# Editing a nanobody against a DUF2218 domain

The nanobody covers a patch of a DUF2218 domain-containing protein from Alphaproteobacteria where helices meet loops and a short stretch of strand. This surface mixes arginines and histidines with nonpolar side chains. Every structure and binding change described here comes from computation, with no measurement to confirm it.

Target sequence: MPASVARVAMEQPRRYLGQLCRHFAHRLPVTLAETSGSIAFPAGTCALAAEGDVLALRIEAADPAALPGLEDVVARHLLRFAFRDPPEVSWAREAG

Starting nanobody: EVQLVESGGGLVQAGGSLRLSCVASGIITNNSLLAWYRQPPGNERDWVATILGGGTNYADSVKGRFTVSRDNAKNTLYLQMNSLEPEDTATYYCWDDDREIWGQGTLVTVSS

Predicted complex (target, then binder):
Amino acid sequence: MPASVARVAMEQPRRYLGQLCRHFAHRLPVTLAETSGSIAFPAGTCALAAEGDVLALRIEAADPAALPGLEDVVARHLLRFAFRDPPEVSWAREAG
Amino acid sequence: EVQLVESGGGLVQAGGSLRLSCVASGIITNNSLLAWYRQPPGNERDWVATILGGGTNYADSVKGRFTVSRDNAKNTLYLQMNSLEPEDTATYYCWDDDREIWGQGTLVTVSS
């Protein structure tokens, strides 16, 4: 399965994990736990995990052409929520 | 500054069809996350459908009957509603997720 991953160093990764999941839950299927979550976008899924000072993001899509758009949707929402101290978000592609 | 304007609502008999439009005064793209919601009389606003890129999601109650689509050149989101039921009676709203704005709504009334 084509995938894209980002490990985002930031303060309060659990807070932003929750904020992302709750934002999308109004219009997409979302699973949310204390330190993990998932968002089912129409073209793929994003798994989220809070690991210490890191928000770990994993996007999977059957069509690799969908990955750039999903990366952008997730990143721009995270950056909007964290506008006072915006983290760096760097995506790395995985072949499966 | 950006506004969404819904249109196409009206009175229709059960089993009938309507197509709703939502015109944005700003640019929408394939990477815009757009949605339709509806508010039945006396009830809360419920999610209906979402479109992002070439993909769509639907509430279980409308799957197979409703189709969401977009025409980015016209900055327009559509909702094709087929096999309408009285329970589909509601004010329908479009939502732009990036701008966090609603349209003013368009009323759909389905008579038995």

Numbering runs sequentially along each chain and follows no antibody scheme. Each candidate carries edits to the nanobody and is compared with the parent, the best design so far.

At the start, the binder's CDR3 sets D97, D98 and E100 against the target's R27, R76 and R80. CDR1 reaches the target's F24 and G69, CDR2 lies on its F41 and P42, and framework residues Y37 and W47 meet its R27.

## L33I and E100R

Q: Is predicted binding impaired by L33I with E100R?

A: Yes, severely. In the parent, L33 rests against the target's F24 and R27, while E100 forms a salt bridge with its R80. The candidate cannot be placed reliably. Isoleucine branches closer to the backbone and arginine reverses a charge, so either could be responsible.

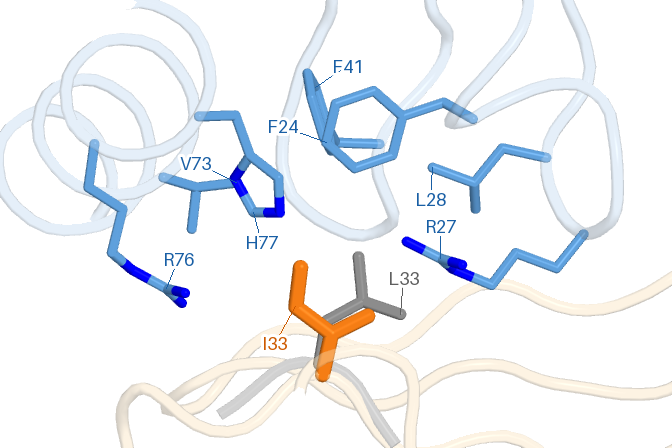
L33I near target F24 and R27, with the old side chain gray, the new one orange and target residues blue. Throughout, dashed lines are the polar contacts of just the one model drawn; a bond that most other predictions lack is treated as absent in the text.

## D98R

Q: Would you expect D98R to hold the target more firmly than the parent does?

A: No, far less firmly, by prediction. D98 pairs with the target's R76 and R80. Arginine would bring a positive charge to two others, and repulsion plausibly explains why no dependable complex emerges.

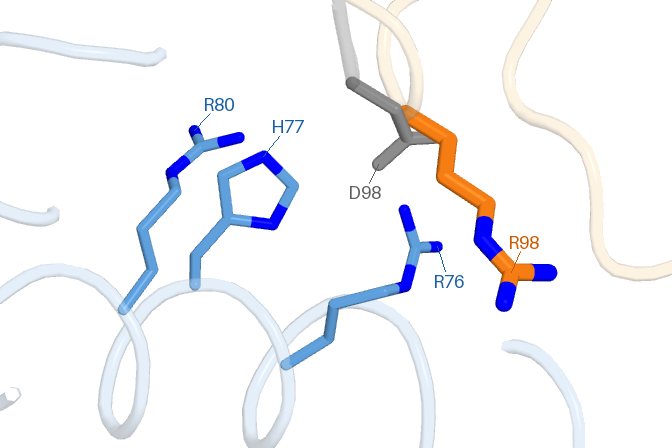
D98R beside target R76, H77 and R80.

## N31I

Q: What's the binding verdict on N31I in CDR1?

A: Unfavorable: predicted binding is weaker. N31 lies against the target's G69 and hydrogen-bonds to its D72, while the binder backbone there bonds to target R76. Isoleucine cannot make the side-chain hydrogen bond and may offer too little in exchange, though its placement is uncertain.

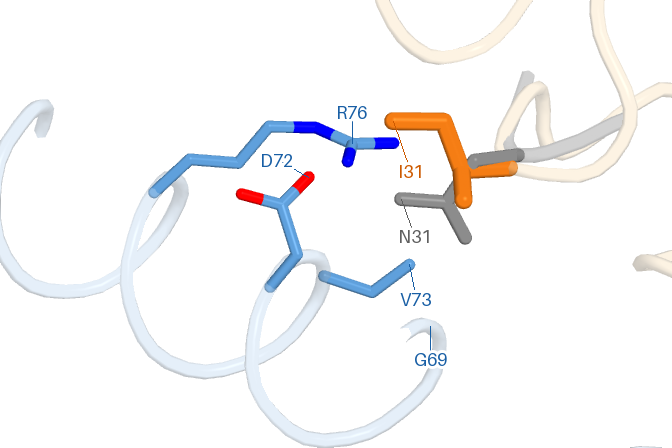
N31I with target G69, D72, V73 and R76.

## D97P and D98S

Q: If the parent acquires D97P and D98S, which way does binding move?

A: Most likely far downward. D97 hydrogen-bonds to the target's H23 and H77 and forms a salt bridge with its R27, while D98 engages target R76 and R80. Both charges disappear, and proline also constrains the loop. With no trustworthy pose, we cannot divide the blame.

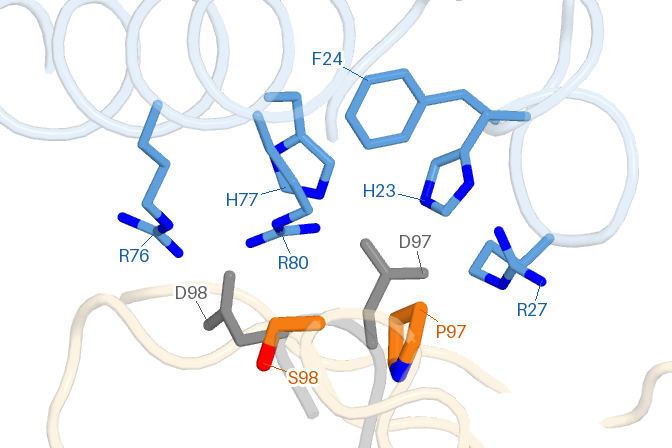
D97P and D98S laid onto the parent's pose, near target H23, R27, R76 and R80.

## N57P and E100K

Q: What's the likely effect of N57P with E100K?

A: Likely a large loss in binding. N57 in CDR2 touches the target's P42, and E100 pairs with its R80. Proline could distort the backbone, or lysine could repel the arginine. The modelled complex is too uncertain to say which.

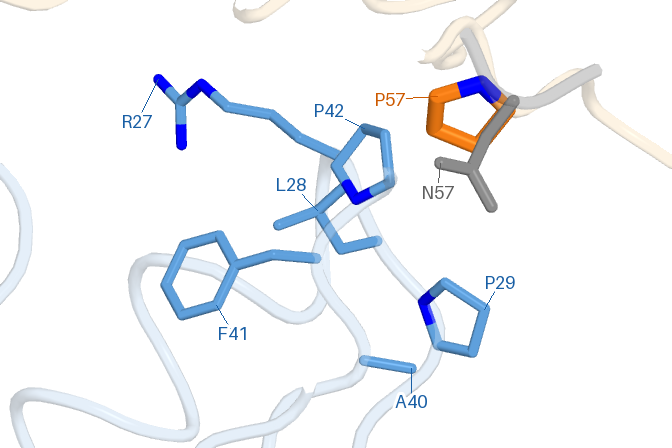
N57P near target A40, F41 and P42.

## D98W

Q: True or false: D98W would boost affinity for the target.

A: True, predicted affinity goes up, and this candidate becomes the parent. The aspartate's salt bridges give way to tryptophan packing against the target's R76, H77 and R80, with a hydrogen bond from the binder backbone to R80. Elsewhere, L33 gains contact with target F41, and E100 loses its salt bridge.

Arginine offers a flat end group and a hydrocarbon stem as well as a charge. A broad aromatic ring can lie against these, which apparently outweighs the lost ion pairs.

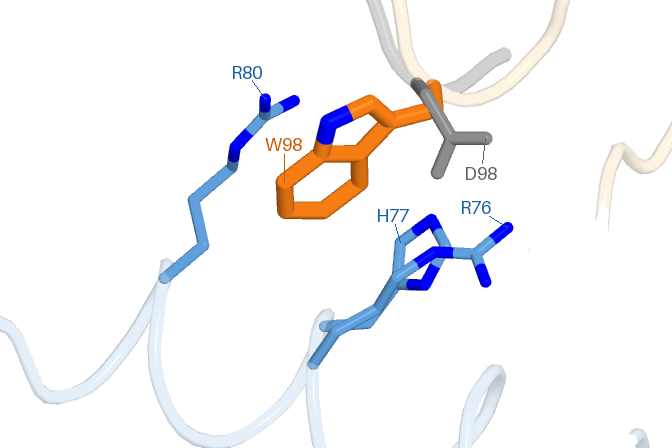
D98W with target R76, H77 and R80.

## G55M and D97L

Q: Does modelled binding suffer from G55M with D97L?

A: Yes, badly, and no credible pose remains. G55 only grazes the target's P42, so methionine adds bulk at the edge of the site. Leucine cannot reproduce D97's polar bonds to target H23, H77 and R27. That seems the likelier cost, but the edits are not separated.

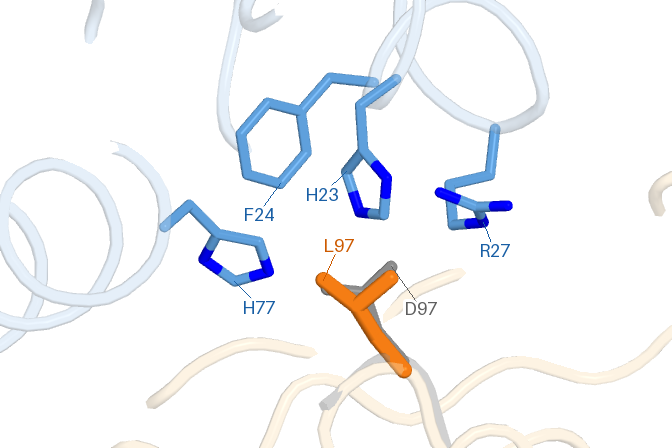
D97L laid onto the parent's pose, among target H23, F24, R27 and H77.

## L33F and D97Q

Q: What do you think: do L33F and D97Q give a firmer hold than the parent's?

A: No, a much weaker one is predicted. L33 sits among the target's F24, R27 and F41, where phenylalanine might be crowded. Glutamine at 97 can hydrogen-bond, but is longer and has no charge for target R27. Without a reliable structure, both explanations stay tentative.

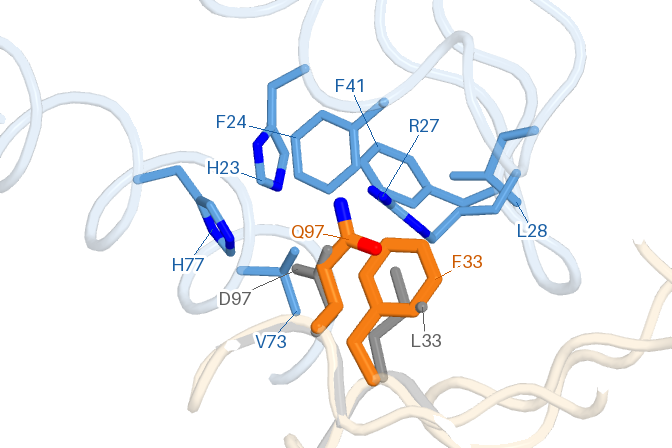
D97Q and L33F laid onto the parent's pose, near target H23, F24, R27 and F41.

## W98G

Q: What's the verdict on W98G?

A: Unfavorable: expected binding is far weaker, with no settled pose. Glycine removes the ring covering the target's R76, H77 and R80 and makes the loop more flexible. This suggests that tryptophan helps through its own contacts, and that merely removing aspartate is not enough.

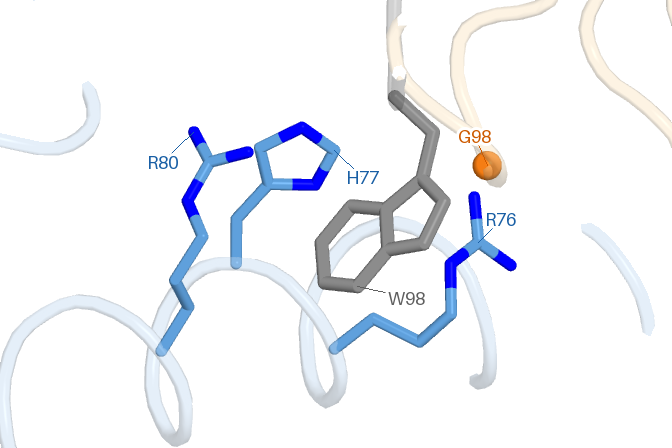
W98G beside target R76, H77 and R80.

## N31F and D97E

Q: Suppose the parent takes on N31F and D97E. Where does binding go?

A: Steeply downward, most likely. Phenylalanine gives up N31's hydrogen bond to the target's D72. Glutamate keeps D97's charge but extends it by a carbon, possibly misaligning it with target H23 and R27. The candidate has no convincing placement, and neither edit can be judged alone.

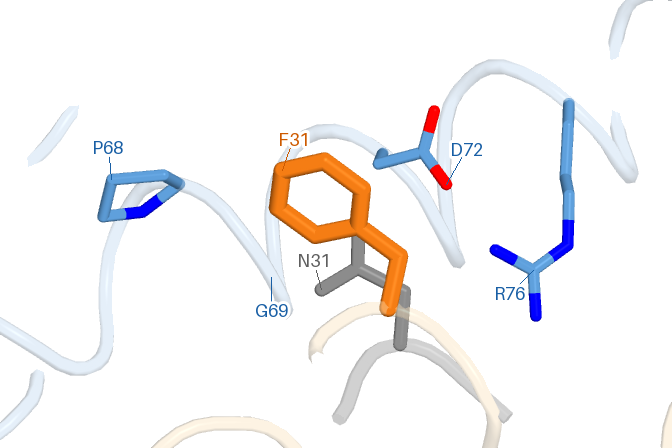
N31F near target P68, G69, D72 and R76.

## N31D and T50A

Q: What effect should we expect from N31D with T50A?

A: Likely a large drop in binding. D31 keeps the backbone bond to the target's R76, but puts a negative charge near its D72, formerly a hydrogen-bond partner. In CDR2, A50 loses threonine's bond to the backbone of target R27 and only brushes target L28 and P42.

The binder's L33 and Y37 also lose contacts with R27. Gains by L33 with target P42, N57 with target A40 and E100 with target R80 apparently do not compensate. Repulsion and a looser grip on R27 may both contribute.

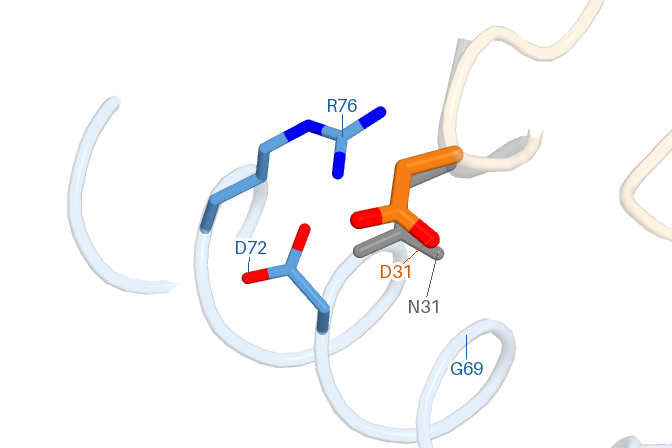
N31D with target G69, D72 and R76.

## L33G

Q: True or false: L33G would raise affinity.

A: False; predicted affinity falls sharply, and the pose becomes unreliable. Leucine fills the space between the target's F24, R27 and F41. Glycine presumably leaves a hole there and may loosen CDR1.

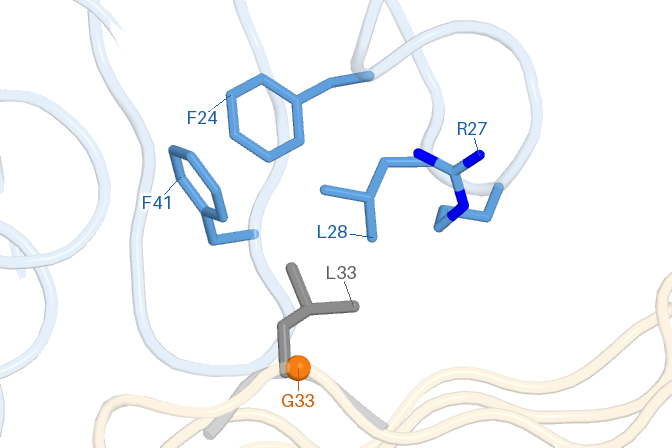
L33G laid onto the parent's pose, near target F24, R27, L28 and F41.

## L33F and W98D

Q: Is binding expected to be impaired by L33F with W98D?

A: Yes, greatly. W98D trades the packing on the target's R76, H77 and R80 for the original aspartate, so this is simply the starting design with F33. That design has a defined pose and this one does not, suggesting that phenylalanine fits poorly beside target F24 and F41.

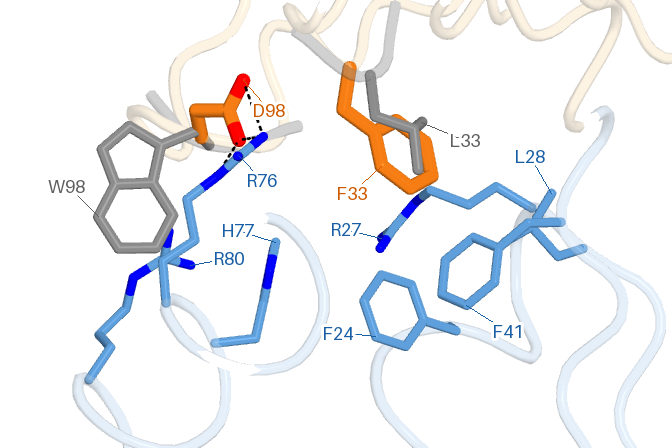
L33F and W98D with target F24, F41, R76 and R80.

## D97N

Q: In your view, does D97N leave the target more firmly bound than the parent does?

A: No, far less firmly in the prediction, with no dependable pose. Asparagine is nearly the size of aspartate and can hydrogen-bond, but cannot form the salt bridge to the target's R27. It also swaps an acceptor for a donor near target H23 and H77. This lone edit points to the carboxylate itself as important.

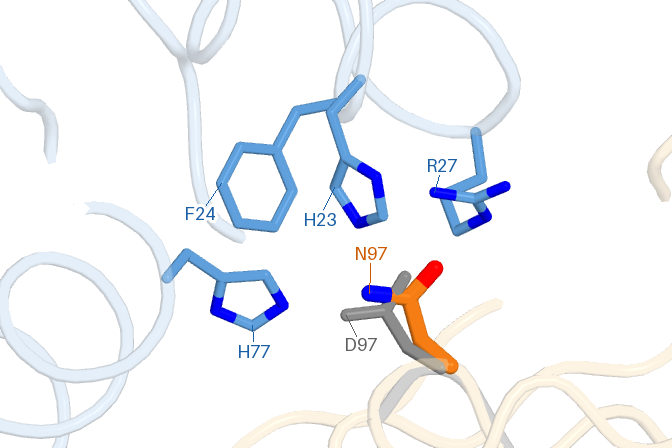
D97N laid onto the parent's pose, among target H23, F24, R27 and H77.

## N31W

Q: What's the binding verdict on N31W?

A: Favorable: predicted binding is stronger, and this candidate is the new parent. The hydrogen bond to the target's D72 goes, while the backbone bond to its R76 stays. Tryptophan spreads beyond target G69 to reach A43, A66 and L70.

Glycine and alanine leave room for a flat ring to lie close to a helix. Since isoleucine fares worse here, reach and shape probably matter more than hydrophobicity alone. Phenylalanine appears only alongside D97E, so it offers no clean comparison.

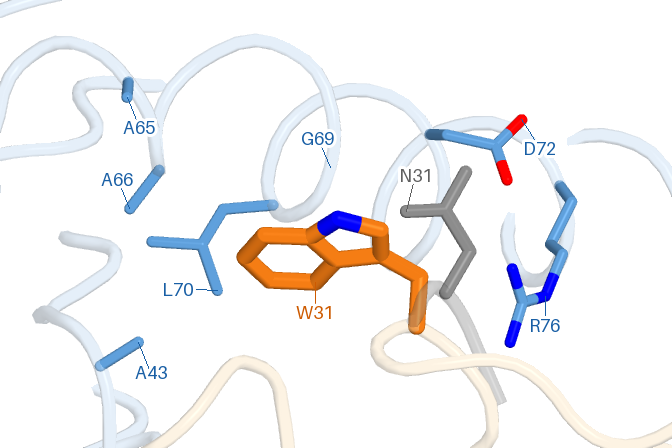
N31W with target A43, A66, G69, L70 and R76.

## D97N alongside W31

Q: If this parent, carrying W31, acquires D97N, which way does binding move?

A: Far downward, most likely. D97 still bonds to the target's H23, H77 and R27 in the parent, and the neutral amide again yields no reliable complex. Added packing in CDR1 apparently cannot replace this charged anchor.

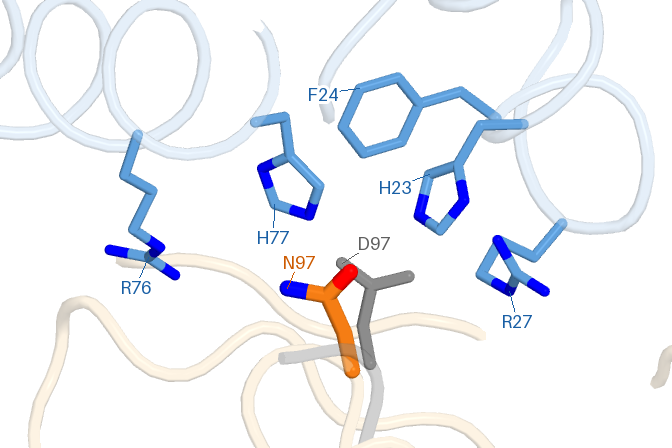
D97N laid onto the parent's pose, near target H23, R27, R76 and H77.

## S32T and N57Y

Q: What's the likely effect of S32T with N57Y?

A: Likely a gain in binding, and both edits are kept. Position 32 only skims the target's R76, before and after. N57 makes glancing contacts in the parent, whereas Y57 nestles against target L28, P29, A40, F41 and P42 and hydrogen-bonds to the backbone of A40 and F41.

The binder's L33 picks up target L28, while T50 loses its packing on L28 and L52 loses target V73. Tyrosine's ring and hydroxyl suit a nonpolar patch with exposed backbone, but without separate candidates neither edit can claim the gain.

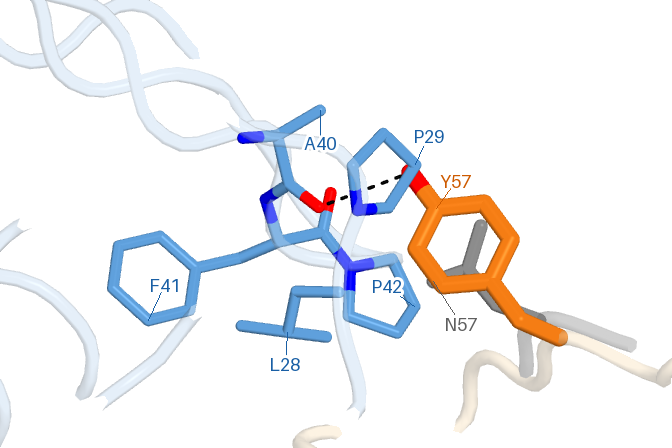
N57Y with target L28, P29, A40, F41 and P42.

## What this target wants

The best design combines D98W, N31W, S32T and N57Y. It has a confidently modelled interface and is predicted to bind far better than the start.

Final nanobody: EVQLVESGGGLVQAGGSLRLSCVASGIITNWTLLAWYRQPPGNERDWVATILGGGTYYADSVKGRFTVSRDNAKNTLYLQMNSLEPEDTATYYCWDDWREIWGQGTLVTVSS

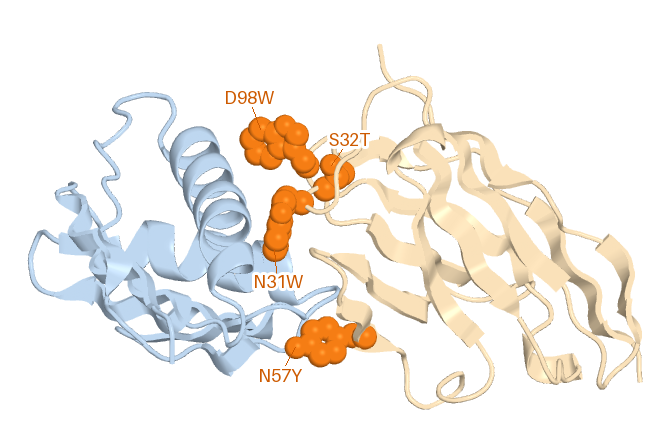
The final complex, with the target pale blue, the binder pale orange and side chains that differ from the start as orange spheres.

The predictions favor a charged anchor surrounded by broad packing. The binder's D97 pairs with target R27 and hydrogen-bonds to target H23, and every candidate replacing it fares far worse. Leucine at 33 fits against target F24, R27 and L28. The binder's Y37, W47, T50 and W95 also surround R27, and L52 covers target F41 and P42, though none of these five is tested alone.

Around this center, the predictions favor large aromatics on the binder: W98 over target R76, H77 and R80, and W31 along target A66, G69, L70 and V73. Y57 covers the target's P29 and A40 to P42, with its benefit seen only alongside T32.

They disfavor neutralizing binder position 97, glycine at 33 or 98, arginine at 98 and isoleucine at 31. More tentatively, they argue against phenylalanine at 33 and a negative charge facing the target's D72.